Ferrous iron transport protein A: swap-by-swap notes on a two-helix minibinder

The target is Ferrous iron transport protein A, and the sequence used here may be one domain of it.
Target sequence: MPDRNNHMTLAELRNGMRADITAMNASDPGIIRLMTLGLVEGVAVEFRNAAIGGDPIEVSVFGASVSVRLDQARQIEVSPLEP
Starting binder sequence: NKLSENETLVFIALGQVLINIAERQKGEKNEKNAREMLKVAAKIIKKESSEDPEMKKIVELFESYAKEDKKLDEEIIRNIAKDFIELVLSKQ

Computed backbone of the complex, before any changes:
Amino acid sequence: MPDRNNHMTLAELRNGMRADITAMNASDPGIIRLMTLGLVEGVAVEFRNAAIGGDPIEVSVFGASVSVRLDQARQIEVSPLEP
Amino acid sequence: NKLSENETLVFIALGQVLINIAERQKGEKNEKNAREMLKVAAKIIKKESSEDPEMKKIVELFESYAKEDKKLDEEIIRNIAKDFIELVLSKQ
């Protein structure tokens, strides 16, 4: 769970959680690649799964599954949504 | 008007998401997802390229199709996304 409500990142999503993307570092090429898969500001994501060891995580966005490594997920700020 | 390299990559990414939504065959979910993505994309384009008249027309088009009272099917989504990507590439 995040230490502060205002600074949750995608890396902190867990089973049953959905969230809106509120900010991301668009100058990192790895983050741009994730944007082509649907991870853009204002879009809702849902946690699906994590690999053994917790990295990467799998999230759902626009009905598609996207694997996100934790070092990239930490660059994506989110706001939790009600289930 | 020219786009920076980063703006080009971001805008192409927006177009690619719309194409990906159009290619999924899940009926009502595709329409809902497309309207949400058009709304999101319009906000991003407006923020990044507010003074380009061609981009202003794109924002208006995206906003009009984001409304629930306007028909939006797979072919329309593809055409909107294709036209947008072509415009973006023309501004390099």
All structures and outcomes below are computer predictions derived from modelled interfaces; nothing has been measured in the lab.

Round 1 tries V10A. Val10 sits on the binder's helix 1 and rests against the target's Met35, a helix residue. The swap is far inferior by the score to the starting design, which remains the best design so far. The model no longer settles on a placement for the binder. Alanine is smaller than valine, so it probably leaves Met35 with too little nonpolar cover.

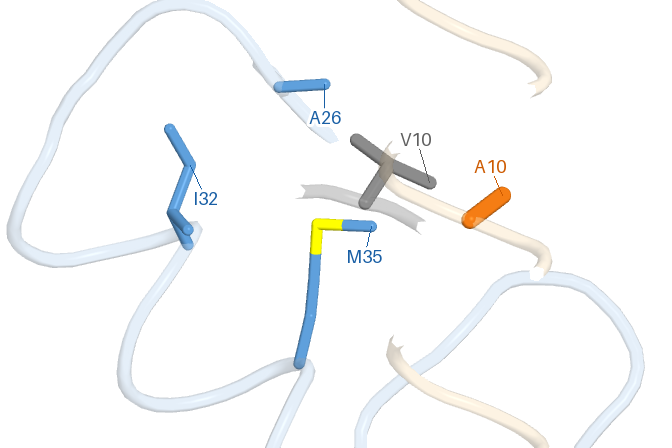
V10A in close-up, with the old side chain gray, the new one orange and the target's Ala26, Ile32 and Met35 blue. Here and below, any dashes link polar atoms that lie close in one sampled model; the description keeps to bonds found in a majority of the models.

Round 2 pairs V17S + I21F, both on helix 1. Val17 touches the target's Thr36, Gly38 and Phe62, while Ile21 only grazes Phe62. The pair underperforms in silico, and the starting design is kept. Ser17 holds on to Thr36 alone, Phe21 grazes Phe62 much as isoleucine did, and the binder's Met37 loses the target's Val40. Serine's polarity may suit this largely nonpolar patch poorly, but the round cannot separate the two swaps.

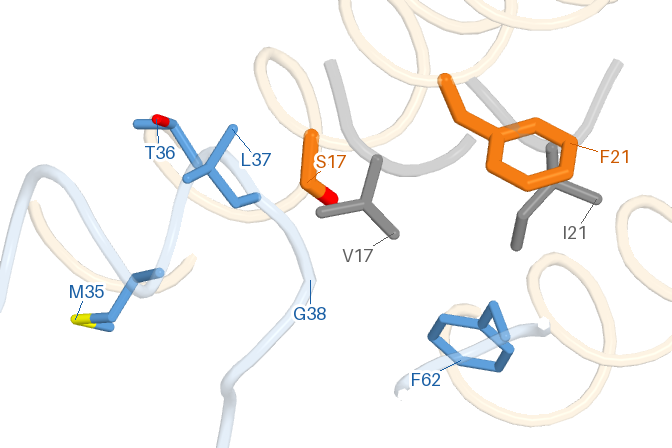
V17S + I21F beside the target's Met35, Thr36, Leu37, Gly38 and Phe62.

Round 3 combines N33R + M37F on the binder's helix 2. Asn33 lies against the target's Phe62, a loop residue, and Met37 covers both Val40 and Phe62. By the score the double swap is far inferior, so the starting design stays. No reliable placement comes out of the model. Arginine is longer than asparagine and charged, which may be hard to fit beside Phe62, though two changes were made at once.

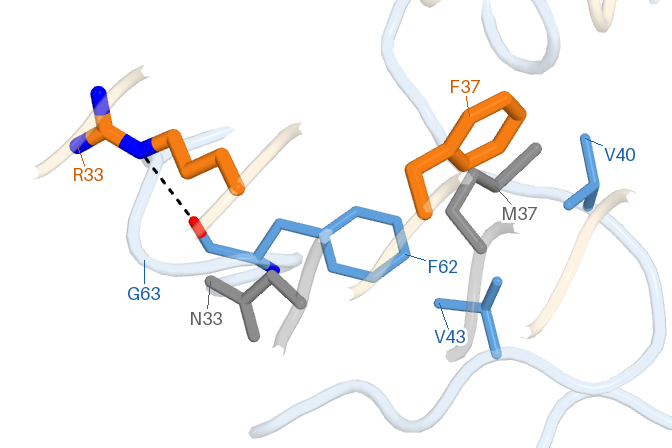
N33R + M37F near the target's Val40, Val43, Phe62 and Gly63.

Round 4 is L9I. Leu9, on helix 1, contacts the target's Ile32. The isoleucine version is inferior by the score, and the starting design is still the best design so far. Ile9 touches the same Ile32, so the contacts do not explain the drop. The two side chains are equal in size but branch differently, and that change of shape may matter.

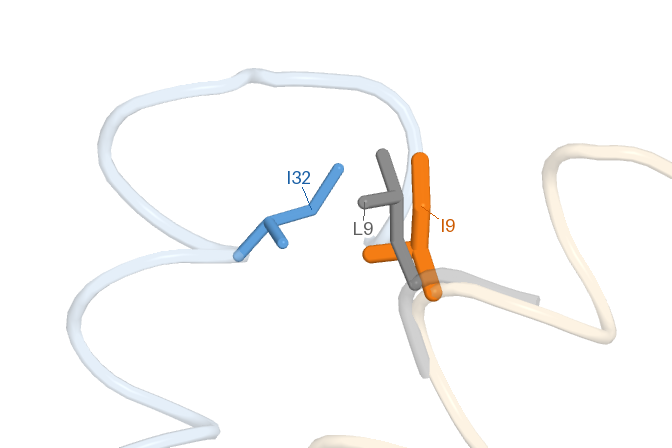
L9I facing the target's Ile32.

Round 5 joins M37Y + V40L on helix 2. Met37 covers the target's Val40 and Phe62; the binder's own Val40 meets Gly42 and Val43 on a target strand. In silico this pair underperforms by a wide margin and is dropped. The predicted complex loses its definition. Tyrosine adds a bulky ring with a polar hydroxyl and leucine is larger than valine, so either could disturb the fit; the round does not say which.

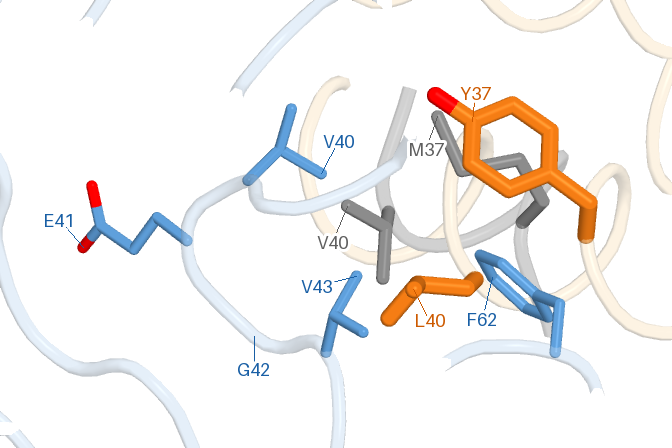
M37Y + V40L with the target's Val40, Glu41, Gly42, Val43 and Phe62.

Round 6 tests M37F by itself, again replacing the methionine that touches the target's Val40 and Phe62. It scores level with the starting design, which is retained. Phe37 keeps Phe62 but gives up Val40. A large nonpolar side chain seems to be enough here. Since this swap is harmless alone, the collapse in round 3 points to arginine at position 33.

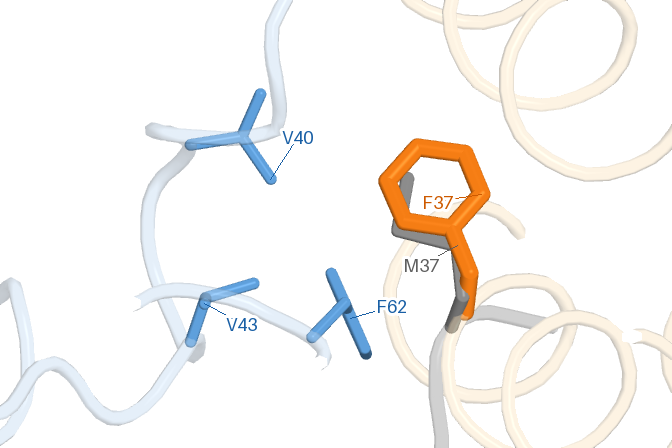
M37F near the target's Val40, Val43 and Phe62.

Round 7 brings L9K + V40I, one swap on each helix. Leu9 contacts the target's Ile32, and the binder's Val40 contacts Gly42 and Val43. The pair is far superior by the score, so it is carried forward as the best design so far. Lys9 still lies along Ile32, and Ile40 still meets Gly42 and Val43. The contact list is unchanged and cannot divide the credit; isoleucine's extra bulk may cover Val43 better.

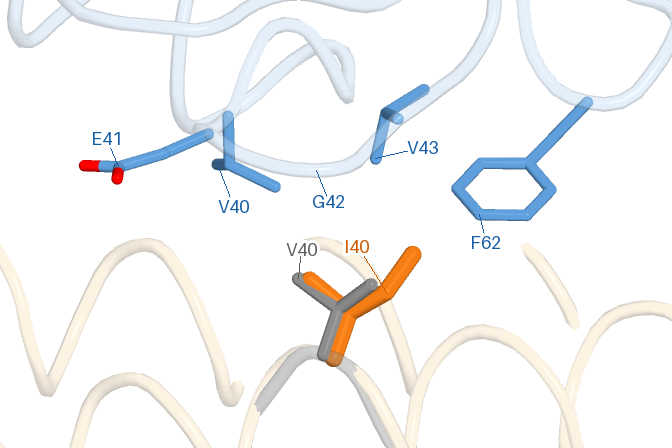
V40I beside the target's Val40, Glu41, Gly42, Val43 and Phe62.

Round 8 adds L14K + K47E to that design. Leu14, on helix 1, rests on the target's Val40, and Lys47, on helix 2, forms a salt bridge with the target's Glu41. The result is far inferior by the score, and the round 7 design stands. The pose becomes uncertain. Lysine puts a charge against nonpolar Val40, while glutamate would face Glu41 with a like charge; both are plausible faults, not separated here.

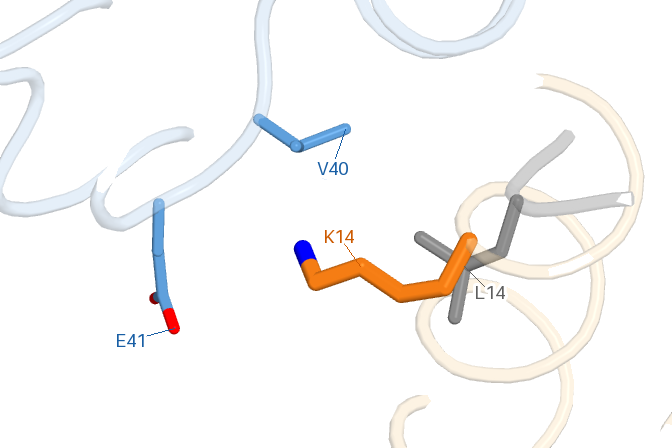
L14K with the target's Val40 and Glu41.

Round 9 makes A13W + R24Q, both on helix 1. Ala13 nestles against the target's Met35 and Thr36, and Arg24 touches Ala64 on a strand. The double swap underperforms heavily in silico and is not kept. The model finds no dependable arrangement. Tryptophan is far larger than alanine and probably cannot fit where the helix runs close to the target, though Arg24 changed too.

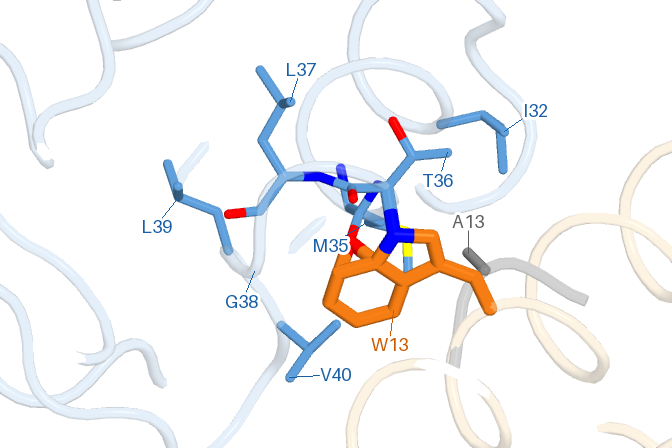
A13W among the target's Ile32, Met35, Thr36, Leu37, Gly38, Leu39 and Val40.

Round 10 is I21V. Ile21, on helix 1, sits against the target's Phe62. Valine proves inferior by the score, leaving the round 7 design in place. Val21 still reaches Phe62, so the loss is not one of contact outright. Being one carbon smaller, it may simply cover the ring less well.

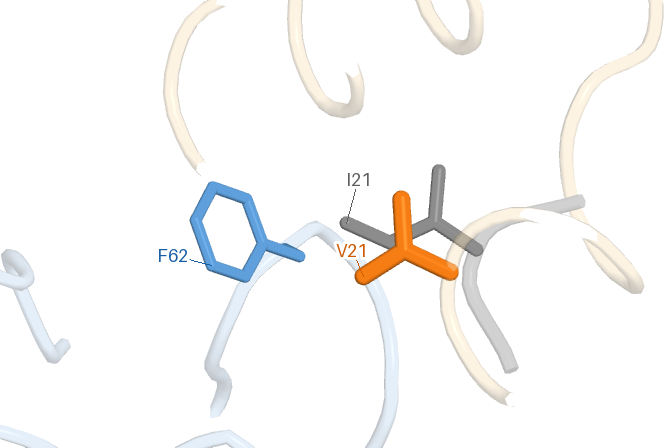
I21V against the target's Phe62.

Round 11 couples N6T + I40N. Asn6, near the start of helix 1, lightly touches the target's Ala26 and Ser27; Ile40, on helix 2, covers Gly42 and Val43. The pair is far inferior in silico, and the best design so far is unchanged. The binder's placement is lost. Asparagine is polar where isoleucine gave nonpolar cover to Val43, a likely cause, although position 6 changed as well.

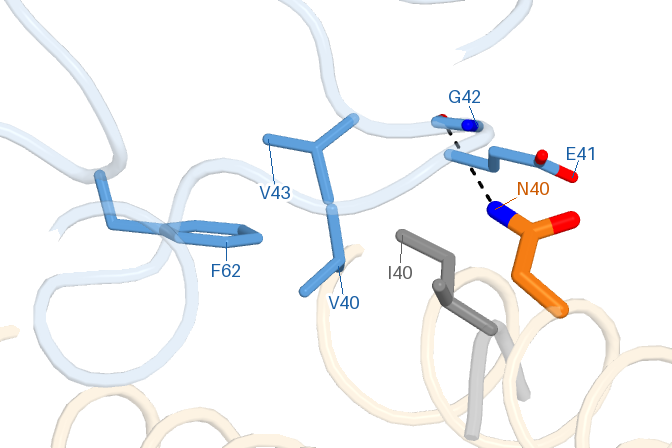
I40N near the target's Val40, Glu41, Gly42, Val43 and Phe62.

Round 12 tries A13Q alone, at the helix 1 alanine touching the target's Met35 and Thr36. It is far inferior by the score, and the round 7 design holds. Again the model commits to no pose. Glutamine is longer and polar, and this spot appears to have little room for either property.

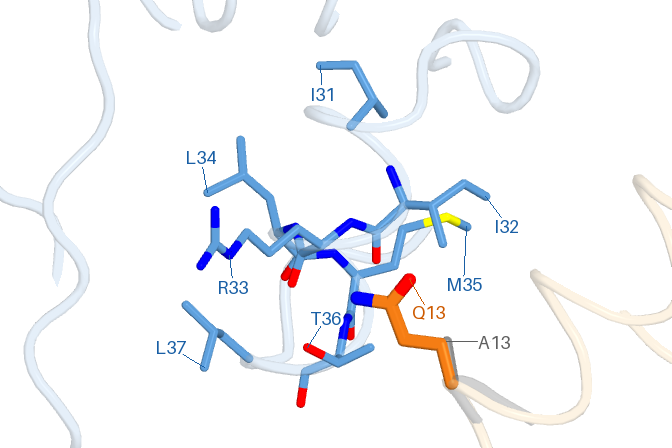
A13Q, laid onto the earlier design's pose, with the target's Ile31 through Leu37.

Round 13 pairs L14I + I44M. Leu14 on helix 1 and Ile44 on helix 2 both rest on the target's Val40. Together the swaps underperform in silico and are set aside. Ile14 keeps no steady contact with the target, and Met44 only brushes Glu41. Losing nonpolar cover on Val40 from both helices at once is a reasonable explanation.

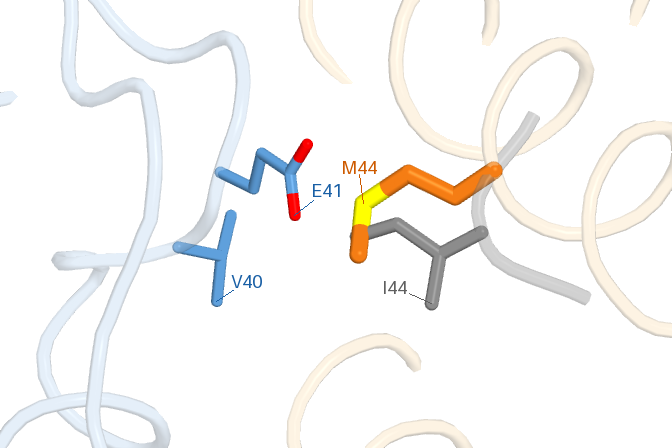
I44M beside the target's Val40 and Glu41.

Round 14 joins A13R + V17S on helix 1. Ala13 touches the target's Met35 and Thr36, and Val17 touches Thr36, Gly38 and Phe62. By the score the outcome is far inferior, and nothing is carried forward. The predicted pose falls apart. A long, charged arginine in place of Ala13 is the likelier problem, given what glutamine did there alone, but serine's share is unknown.

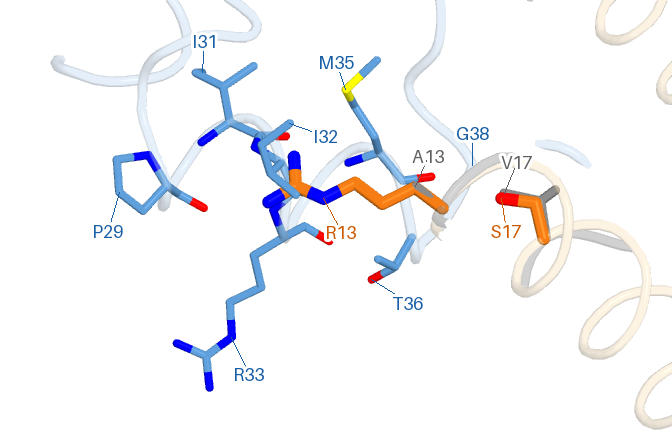
A13R + V17S, laid onto the earlier design's pose, with the target's Pro29, Ile31, Ile32, Arg33, Met35, Thr36 and Gly38.

Round 15 is I40T, a single swap at the helix 2 residue covering the target's Gly42 and Val43. Threonine is far inferior in silico, so isoleucine stays. The model cannot place this version with confidence. Threonine is smaller and carries a hydroxyl, so it probably offers Val43 too little nonpolar surface.

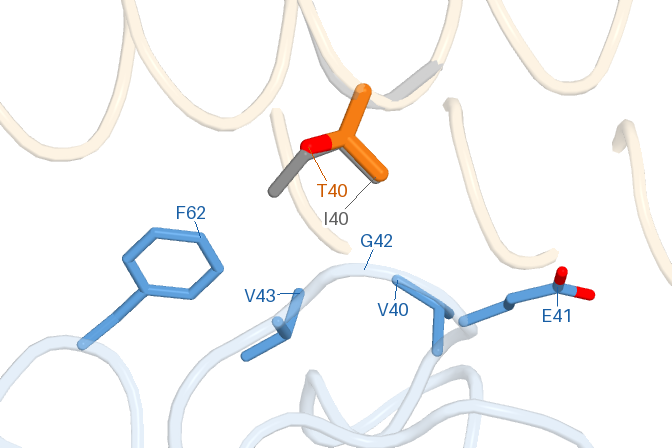
I40T, laid onto the earlier design's pose, near the target's Val40, Glu41, Gly42, Val43 and Phe62.

Round 16 is V17A, again at the helix 1 valine touching the target's Thr36, Gly38 and Phe62. Alanine is superior by the score, and the swap joins L9K and V40I in the best design so far. Ala17 keeps only Thr36, so the contacts do not account for the gain. Perhaps a smaller nonpolar side chain relieves a slightly crowded fit.

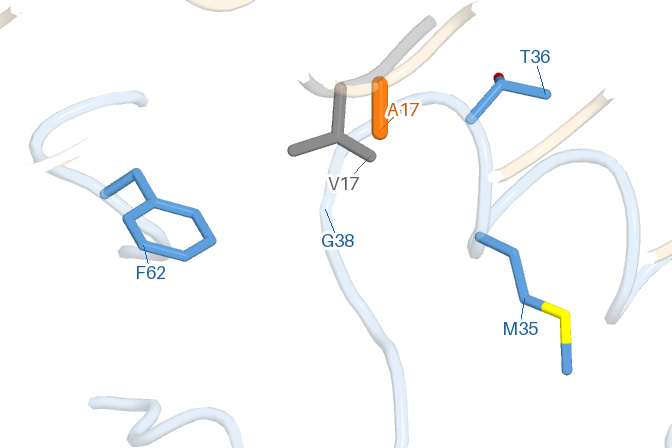
V17A with the target's Met35, Thr36, Gly38 and Phe62.

Round 17 tests R24Q alone. Arg24, on helix 1, loosely touches the target's Leu37, Val61, Phe62 and Ala64. Glutamine comes out even by the score, and the round 16 design is retained. Gln24 grazes only Ala64, while the binder's Asn6 gains contact with Ala26. Arginine's touches were light, so little was probably at stake.

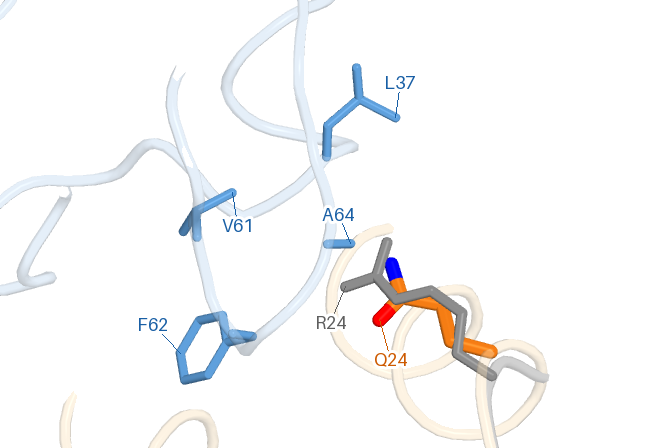
R24Q near the target's Leu37, Val61, Phe62 and Ala64.

Round 18 tests L14I alone, at the helix 1 leucine resting on the target's Val40. It neither outperforms nor underperforms the round 16 design, which is kept. Ile14 touches Val40 only lightly. Met37 and Ile44 also cover Val40, which may make up the difference.

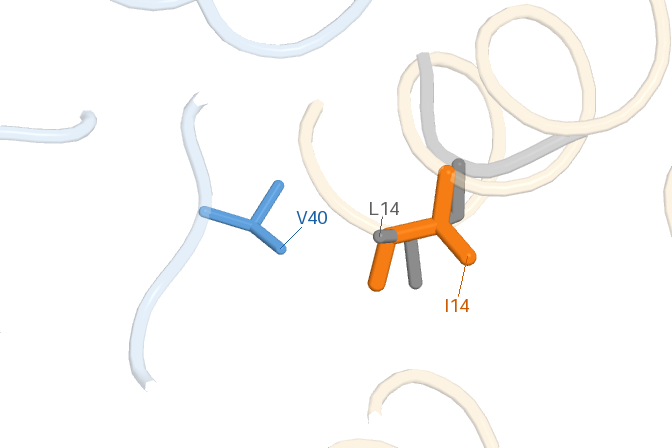
L14I beside the target's Val40.

The overall best is therefore the round 16 design, the start plus L9K + V17A + V40I, and it is far superior to the start by the score.
Final binder sequence: NKLSENETKVFIALGQALINIAERQKGEKNEKNAREMLKIAAKIIKKESSEDPEMKKIVELFESYAKEDKKLDEEIIRNIAKDFIELVLSKQ

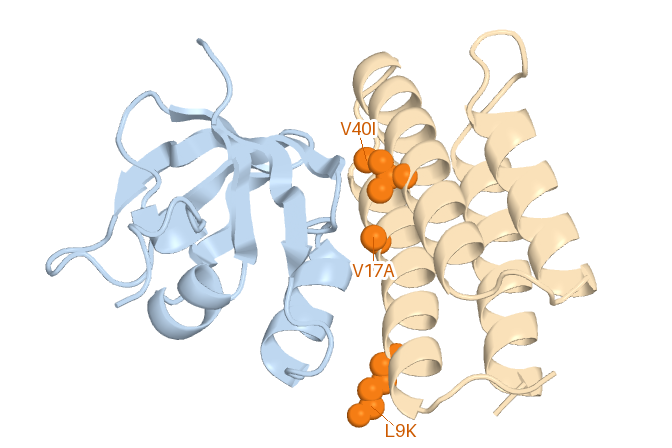
The whole final complex, with the target pale blue, the binder pale orange and the side chains that differ from the start shown as orange spheres.

What the predictions favor is a nonpolar two-helix face with close-fitting sizes. On helix 1, position 13 wants to stay alanine beside Met35 and Thr36: glutamine fails alone, and tryptophan and arginine fail in pairs. Position 10 wants valine's bulk on Met35, and position 21 wants isoleucine on Phe62. Position 17 does best with small, nonpolar alanine; serine appeared only in losing pairs. Position 9 accepts lysine along Ile32, at least together with V40I, while isoleucine there is inferior.

On helix 2, position 40 is the most demanding: isoleucine suits Val43, threonine fails alone, and asparagine and leucine fail in pairs. Position 37 takes methionine or phenylalanine near Phe62. Asn33, whose side chain hydrogen-bonds to the backbone of Phe62, is best left alone, since arginine there looks harmful. Around Val40, leucine or isoleucine serves at position 14, and isoleucine at 44 seems worth keeping. Lys47 is a sensible partner for Glu41, though its reversal was tried only alongside L14K. Position 24 is tolerant. The main things to avoid are bulk or polarity at position 13 and polar side chains at position 40.